# A minibinder on the helical face of a Hymenobacter DUF892 protein

The binder covers a largely helical surface of a DUF892 family protein from Hymenobacter. Acidic, nonpolar and small polar side chains line this surface, and a histidine-containing loop borders it. The binder is an 83-residue miniprotein with three helices.

Target sequence: MADHSENLNDHLYATNLGLGSILSNDTFAHDPTTFIATIDGWLPMLQNADNAKLKAAAADLQQLKEYMRNGDKTQTGEMLQRLGEQASREASHIHTWAGDHLHNGIGDQLRHLGQILIMASGNLKVS

Starting binder: MTEEEKEEKLKFLKSRREKLKKILALFYKYLGEEGTFNYEEFAKEFRKKFGAAIPEYFVNAIRNQVKQDIKNLERQIKELENQ

In silico complex, binder last:
Amino acid sequence: MADHSENLNDHLYATNLGLGSILSNDTFAHDPTTFIATIDGWLPMLQNADNAKLKAAAADLQQLKEYMRNGDKTQTGEMLQRLGEQASREASHIHTWAGDHLHNGIGDQLRHLGQILIMASGNLKVS
Amino acid sequence: MTEEEKEEKLKFLKSRREKLKKILALFYKYLGEEGTFNYEEFAKEFRKKFGAAIPEYFVNAIRNQVKQDIKNLERQIKELENQ
Repeated sequence: MADHSENLNDHLYATNLGLGSILSNDTFAHDPTTFIATIDGWLPMLQNADNAKLKAAAADLQQLKEYMRNGDKTQTGEMLQRLGEQASREASHIHTWAGDHLHNGIGDQLRHLGQILIMASGNLKVS
Repeated sequence: MTEEEKEEKLKFLKSRREKLKKILALFYKYLGEEGTFNYEEFAKEFRKKFGAAIPEYFVNAIRNQVKQDIKNLERQIKELENQ
């Protein structure tokens, strides 16, 4: 993690830039194209990781793509909430365990992603 | 803060600043004269490098956010150097 965290931090920053902008616009519910493209960018990294938790996250992201493609707002929202909460828990763990506070900011970026995902879930719930 | 912690934080902030400058340069690489933007080629390279997508409608707003993030990093670096 620490030795390769620069690439992960860059990917998280870029992900947050793209997804955060969608939330400032009400088109997310109707056009998930940017979200799906971002998922596709993450899948190879997660699927190829030698880590069961990351592989499970990849499987969840594949399922999320299918929910979005099918227009299943209920399942999309539930998955966004679960993944957002998971990202927030992992961010707290990284801050506590890995000493991320000074070096790479992965915990901060992952917390931000978690907030974006939970907010996206809430937007679908009220739409 | 110890002197060692200060030096590590400065190294991180400066490294982060340079990475964001490269992201900003990618936006300008595809910005033509009179503000014409080659979104198709920008999005292709952005996805290849960062694994993420930038929605075309928000390109200008996102570029400005990157500029602001760089300014914030420069402010933090200056403040830390003055301690």

All structures and binding effects here are model predictions, and experiments might show otherwise. Each mutant is made from the incumbent, the best design so far, and compared with it. A substitution is carried forward only when its mutant becomes the incumbent.

## 1. F12N

F12, in the binder's first helix, rests against target N104 and G105. The binder bearing F12N is predicted to engage the target less tightly than the starting design does. No reliable bound structure emerges, but asparagine plausibly covers too little of the surface under the ring.

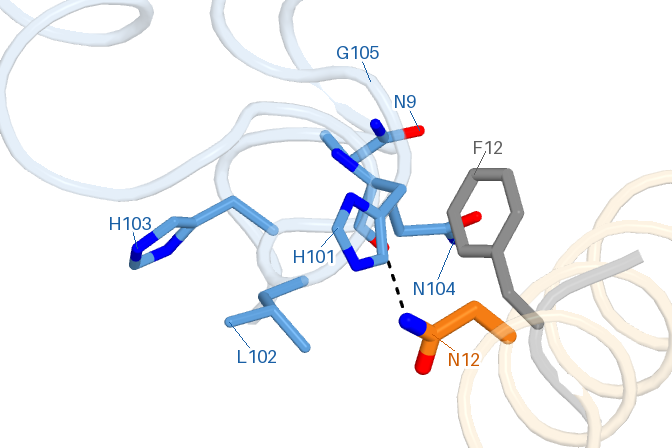
F12N beside target N104 and G105, with the old side chain in gray, the new one in orange and target residues in blue. Each close-up shows one of several predicted models, with close polar atoms joined by dashes; only those that persist from model to model count as bonds in the text.

## 2. F12Y

F12Y adds a hydroxyl to the same binder ring, next to target N104 and G105. The predicted affinity holds about steady. Tyrosine keeps these contacts and hydrogen-bonds to the backbone of target N104, while binder F50 loses touch with target D10. The aromatic ring seems to matter more here than a polar group.

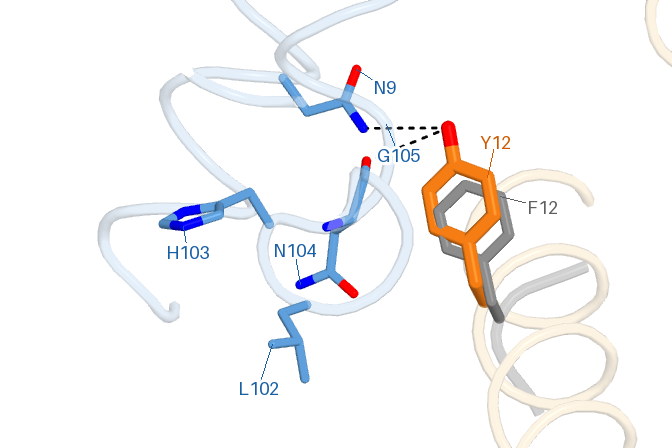
F12Y with target H103, N104 and G105.

## 3. A52Q

A52Q lengthens a residue in the loop after the binder's second helix, where alanine meets target A14. This mutant is expected to associate far less readily than the incumbent. Its placement on the target is uncertain, so crowding by the longer side chain is only an inference.

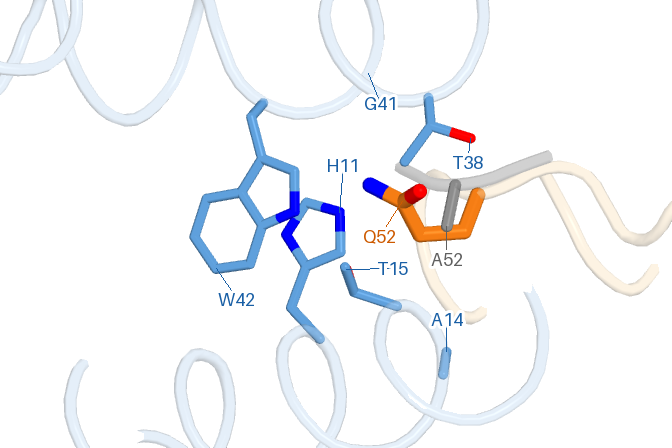
A52Q among target H11, A14, T15 and T38.

## 4. F58Y

Binder loop residue F58 lies against target S21 and N25. When F58Y is modeled, the complex is stabilized, and this mutant becomes the incumbent. The ring contacts target S21 and I22, and the tyrosine hydrogen-bonds to target N25. It probably suits this polar patch by offering a bonding partner without giving up aromatic packing.

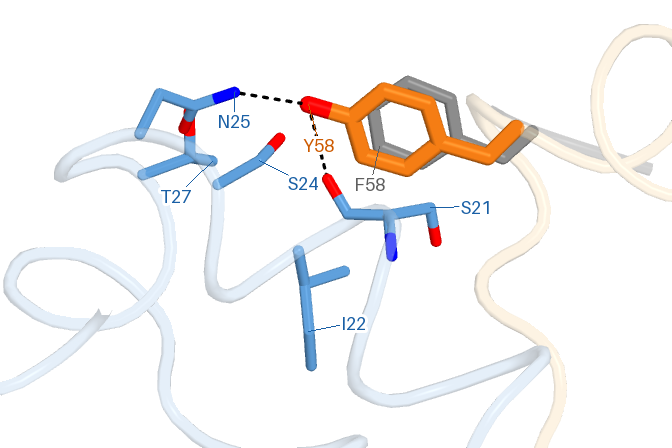
F58Y with target S21, I22 and N25.

## 5. E8T

E8, in the binder's first helix, grazes target H101. The binder bearing E8T is predicted to engage the target less tightly than the incumbent does. Threonine makes no lasting target contact, although binder K19 gains a salt bridge to target D10. Shorter reach or threonine's poorer helix propensity may be responsible.

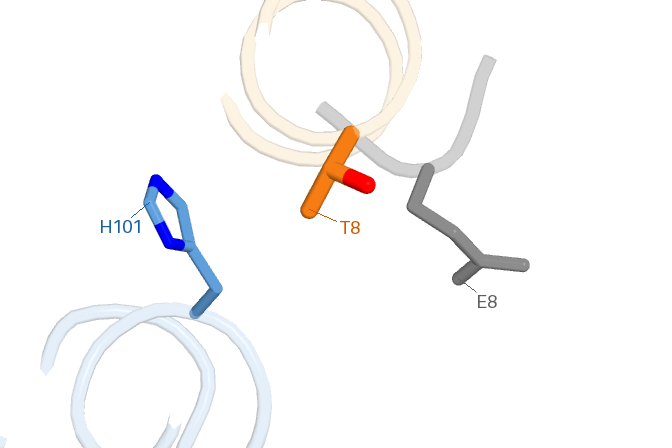
E8T near target H101.

## 6. A52I

A52I places a branched hydrocarbon in the binder loop, where alanine touches target A14. The computed affinity declines sharply. Isoleucine reaches target A14, T15 and T38, but binder A53 loses its backbone hydrogen bond to target T38, and binder I62 leaves target S21. The added bulk appears to displace the loop.

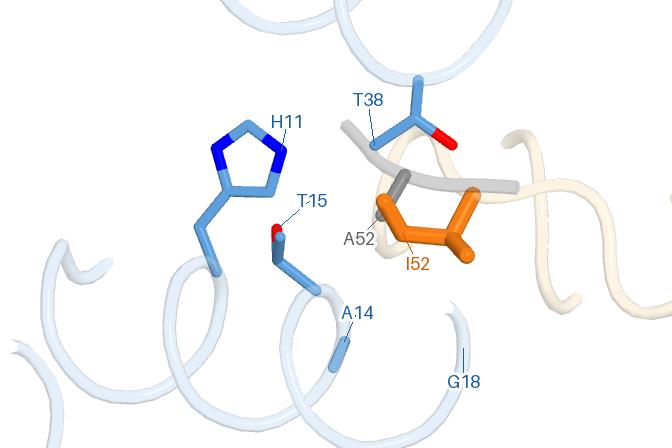
A52I among target A14, T15 and T38.

## 7. I23A

I23A trims a side chain in the binder's first helix that leans on target Y13. The mutant is expected to associate much less readily than the incumbent. No dependable binding geometry is available, but a methyl group probably cannot replace isoleucine's nonpolar contact with the tyrosine ring.

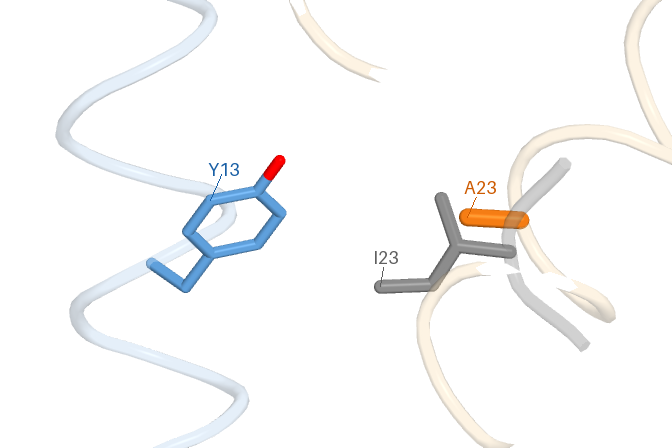
I23A beside target Y13.

## 8. A52S

A52S adds just a hydroxyl to the binder methyl group facing target A14. The modeled complex is strongly destabilized. Serine retains that contact and hydrogen-bonds to target T15, yet the hydrogen bonds from binder A53 to target T38 and binder Y58 to target N25 disappear. Binder I62 also parts from target S21. Even a small addition apparently disturbs how the loop sits.

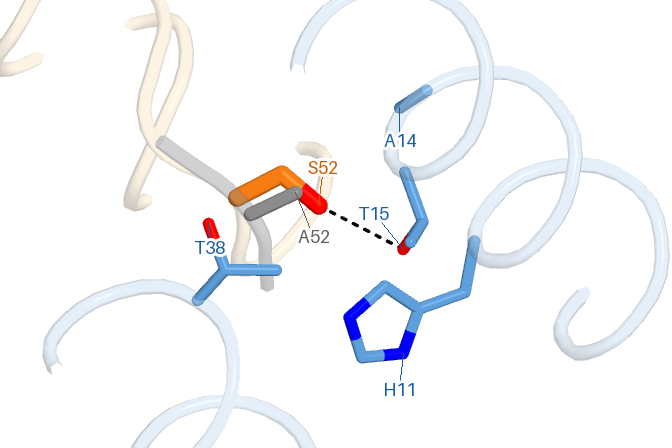
A52S with target A14, T15 and T38.

## 9. F50H

F50, in the binder's second helix, contacts target D10 and A14. With F50H, the binder is predicted to engage the target about as tightly as the incumbent does. Histidine trades those contacts for a hydrogen bond to target D10, and binder R16 meets target N9. The gains may simply offset the lost packing.

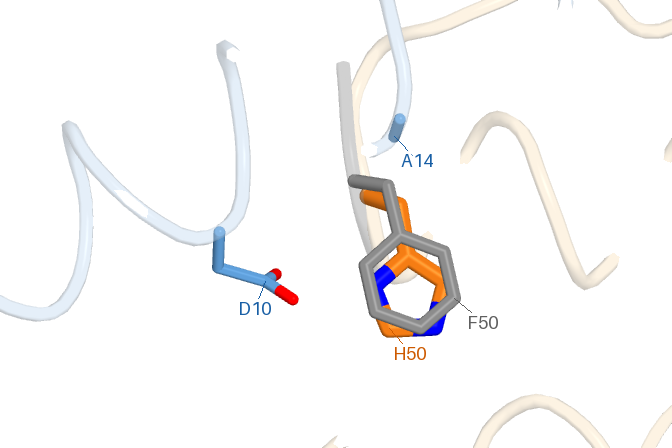
F50H beside target D10 and A14.

## 10. Q65F

Q65F puts an aromatic ring on the binder's third helix, where glutamine touches target L17. The predicted affinity falls steeply. Phenylalanine still touches that leucine, while binder R16 gains a salt bridge to target D10 and binder Y58 gains packing against target N25. These contacts do not explain the decline.

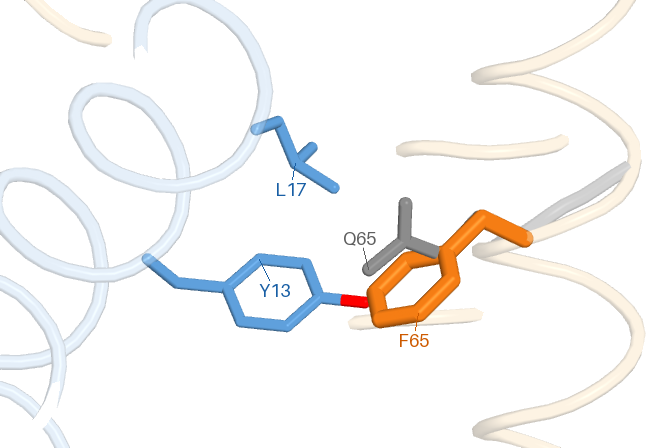
Q65F near target Y13 and L17.

## 11. R47F

R47F replaces an arginine in the binder's second helix that only brushes target A37. The mutant is expected to associate more readily than the incumbent and takes its place, with F58Y retained. Phenylalanine settles against target G41. Glycine leaves the helix backbone exposed, which likely suits a flat ring better than a flexible, charged chain.

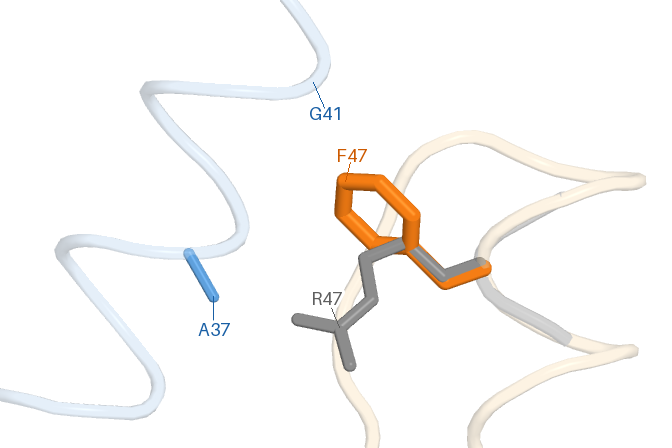
R47F with target A37 and G41.

## 12. R16V

R16, in the binder's first helix, hydrogen-bonds to target N9 and forms a salt bridge with target D10. When R16V is modeled, the complex is destabilized. Valine merely skims target N104, and binder F12 loses contact with target H103. This site evidently favors arginine's reach and positive charge, though their separate contributions are unclear.

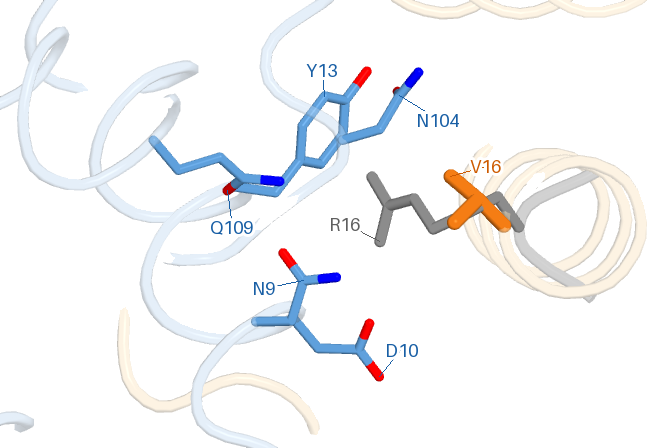
R16V among target N9, D10 and N104.

## 13. K19S

K19, also in the binder's first helix, lies against target E6 in the incumbent. The binder bearing K19S is predicted to engage the target more tightly and becomes the incumbent, keeping R47F+F58Y. Serine hydrogen-bonds to target E6 and D10, and binder R16 gains packing against target N9. A compact donor may fit these carboxylates better than a long, mobile lysine.

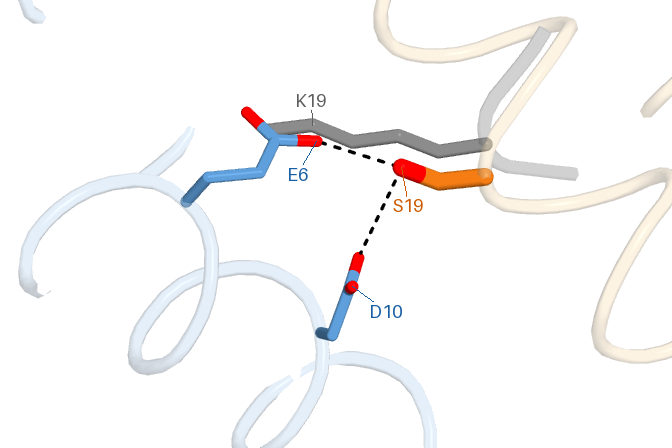
K19S beside target E6 and D10.

## 14. A52I

A52I now enters the binder carrying K19S+R47F+F58Y, whose loop alanine still meets target A14. The computed affinity drops sharply. Isoleucine contacts target A14, T15, G18 and T38, while binder A53 leaves target T34 and binder P55 leaves target G18. A backbone hydrogen bond to target H11 passes from binder G51 to binder K49. The details differ from the earlier isoleucine mutant, but they again suggest a displaced loop.

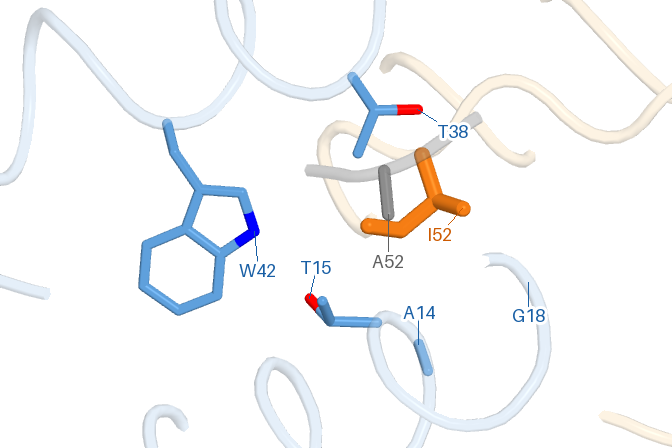
A52I with target A14, T15, G18 and T38.

## 15. E8Q

E8Q removes the charge from binder E8, which now rests on target L102. The mutant is expected to associate about as readily as the incumbent. Glutamine makes only glancing contact with target H103. Taken with E8T, this suggests that length or helix compatibility matters more here than charge.

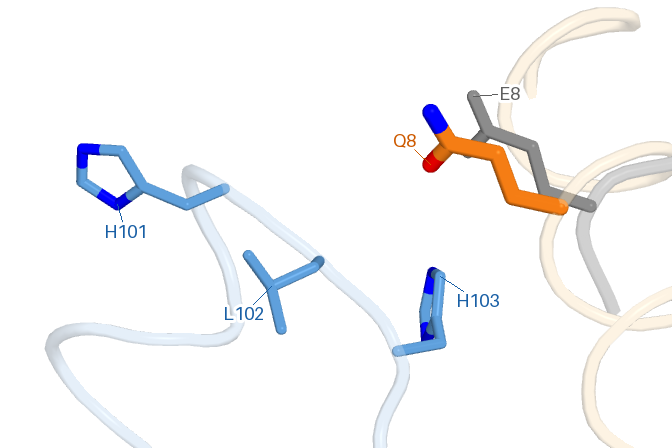
E8Q near target H101, L102 and H103.

## 16. K48E

K48E reverses a charge on the binder's second helix, where lysine has no persistent target contact. The stability of the modeled complex is essentially unaffected. Glutamate just reaches target D3 and H4, so the position is probably too peripheral for its charge to count.

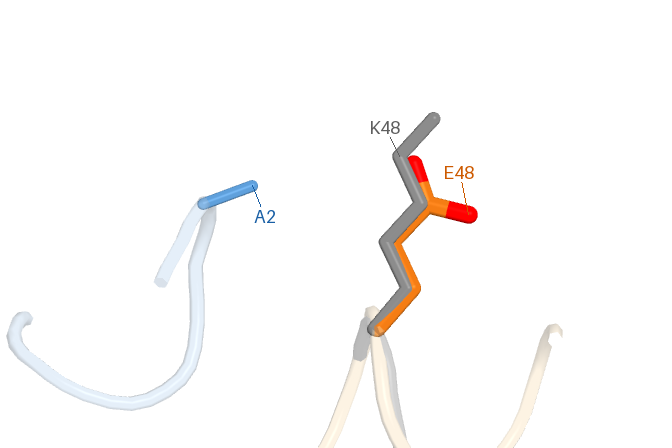
K48E with target A2.

## 17. V66R

V66, in the binder's third helix, sits against target L17. The binder bearing V66R is predicted to engage the target far less tightly than the incumbent does. Arginine keeps that contact, and binder K22, I23 and F47 gain contacts with target D10, L17 and D40, respectively. However, binder R16 loses its packing with target N9 and its salt bridge to target D10, and binder Y58 loses its hydrogen bond to target N25. A long, charged chain at this nonpolar site plausibly shifts the whole interface.

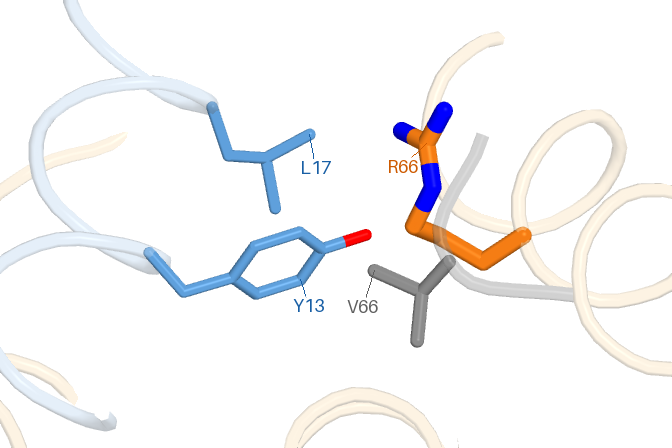
V66R beside target Y13 and L17.

## What the target wants from a binder

The best design of the series carries K19S+R47F+F58Y. It is predicted to bind far better than the starting design, and its interface is modeled with confidence.

Final binder: MTEEEKEEKLKFLKSRRESLKKILALFYKYLGEEGTFNYEEFAKEFFKKFGAAIPEYYVNAIRNQVKQDIKNLERQIKELENQ

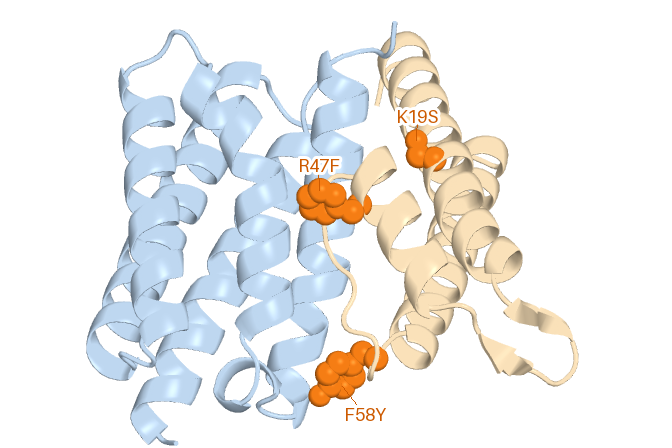
The final complex, with the target in pale blue, the binder in pale orange and the side chains changed by K19S+R47F+F58Y as orange spheres.

The predictions favor a nonpolar center, with binder L20 and I23 against target Y13, binder F46 and A52 against target A14, and binder I62 and V66 against target L17. Binder D69 hydrogen-bonds to target Y13, and the binder's loop backbone bonds to target H11 and T38. The roles of binder L20, F46, I62 and D69 rest on modeled contacts alone.

Around that center, the favored binder offers arginine at 16 and serine at 19 to the target's acidic E6 and D10. It places aromatic rings at 12 and 47 over target G105 and G41, and a tyrosine at 58 to bond with target N25. Binder positions 8, 48 and 50 tolerate glutamine, glutamate and histidine, respectively.

The predictions argue most strongly against enlarging binder A52, trimming I23 to alanine, or introducing phenylalanine at 65 or arginine at 66. Binder substitutions E8T, F12N and R16V are also disfavored. Overall, the models favor new contacts that leave the neighboring packing and backbone hydrogen bonds in place.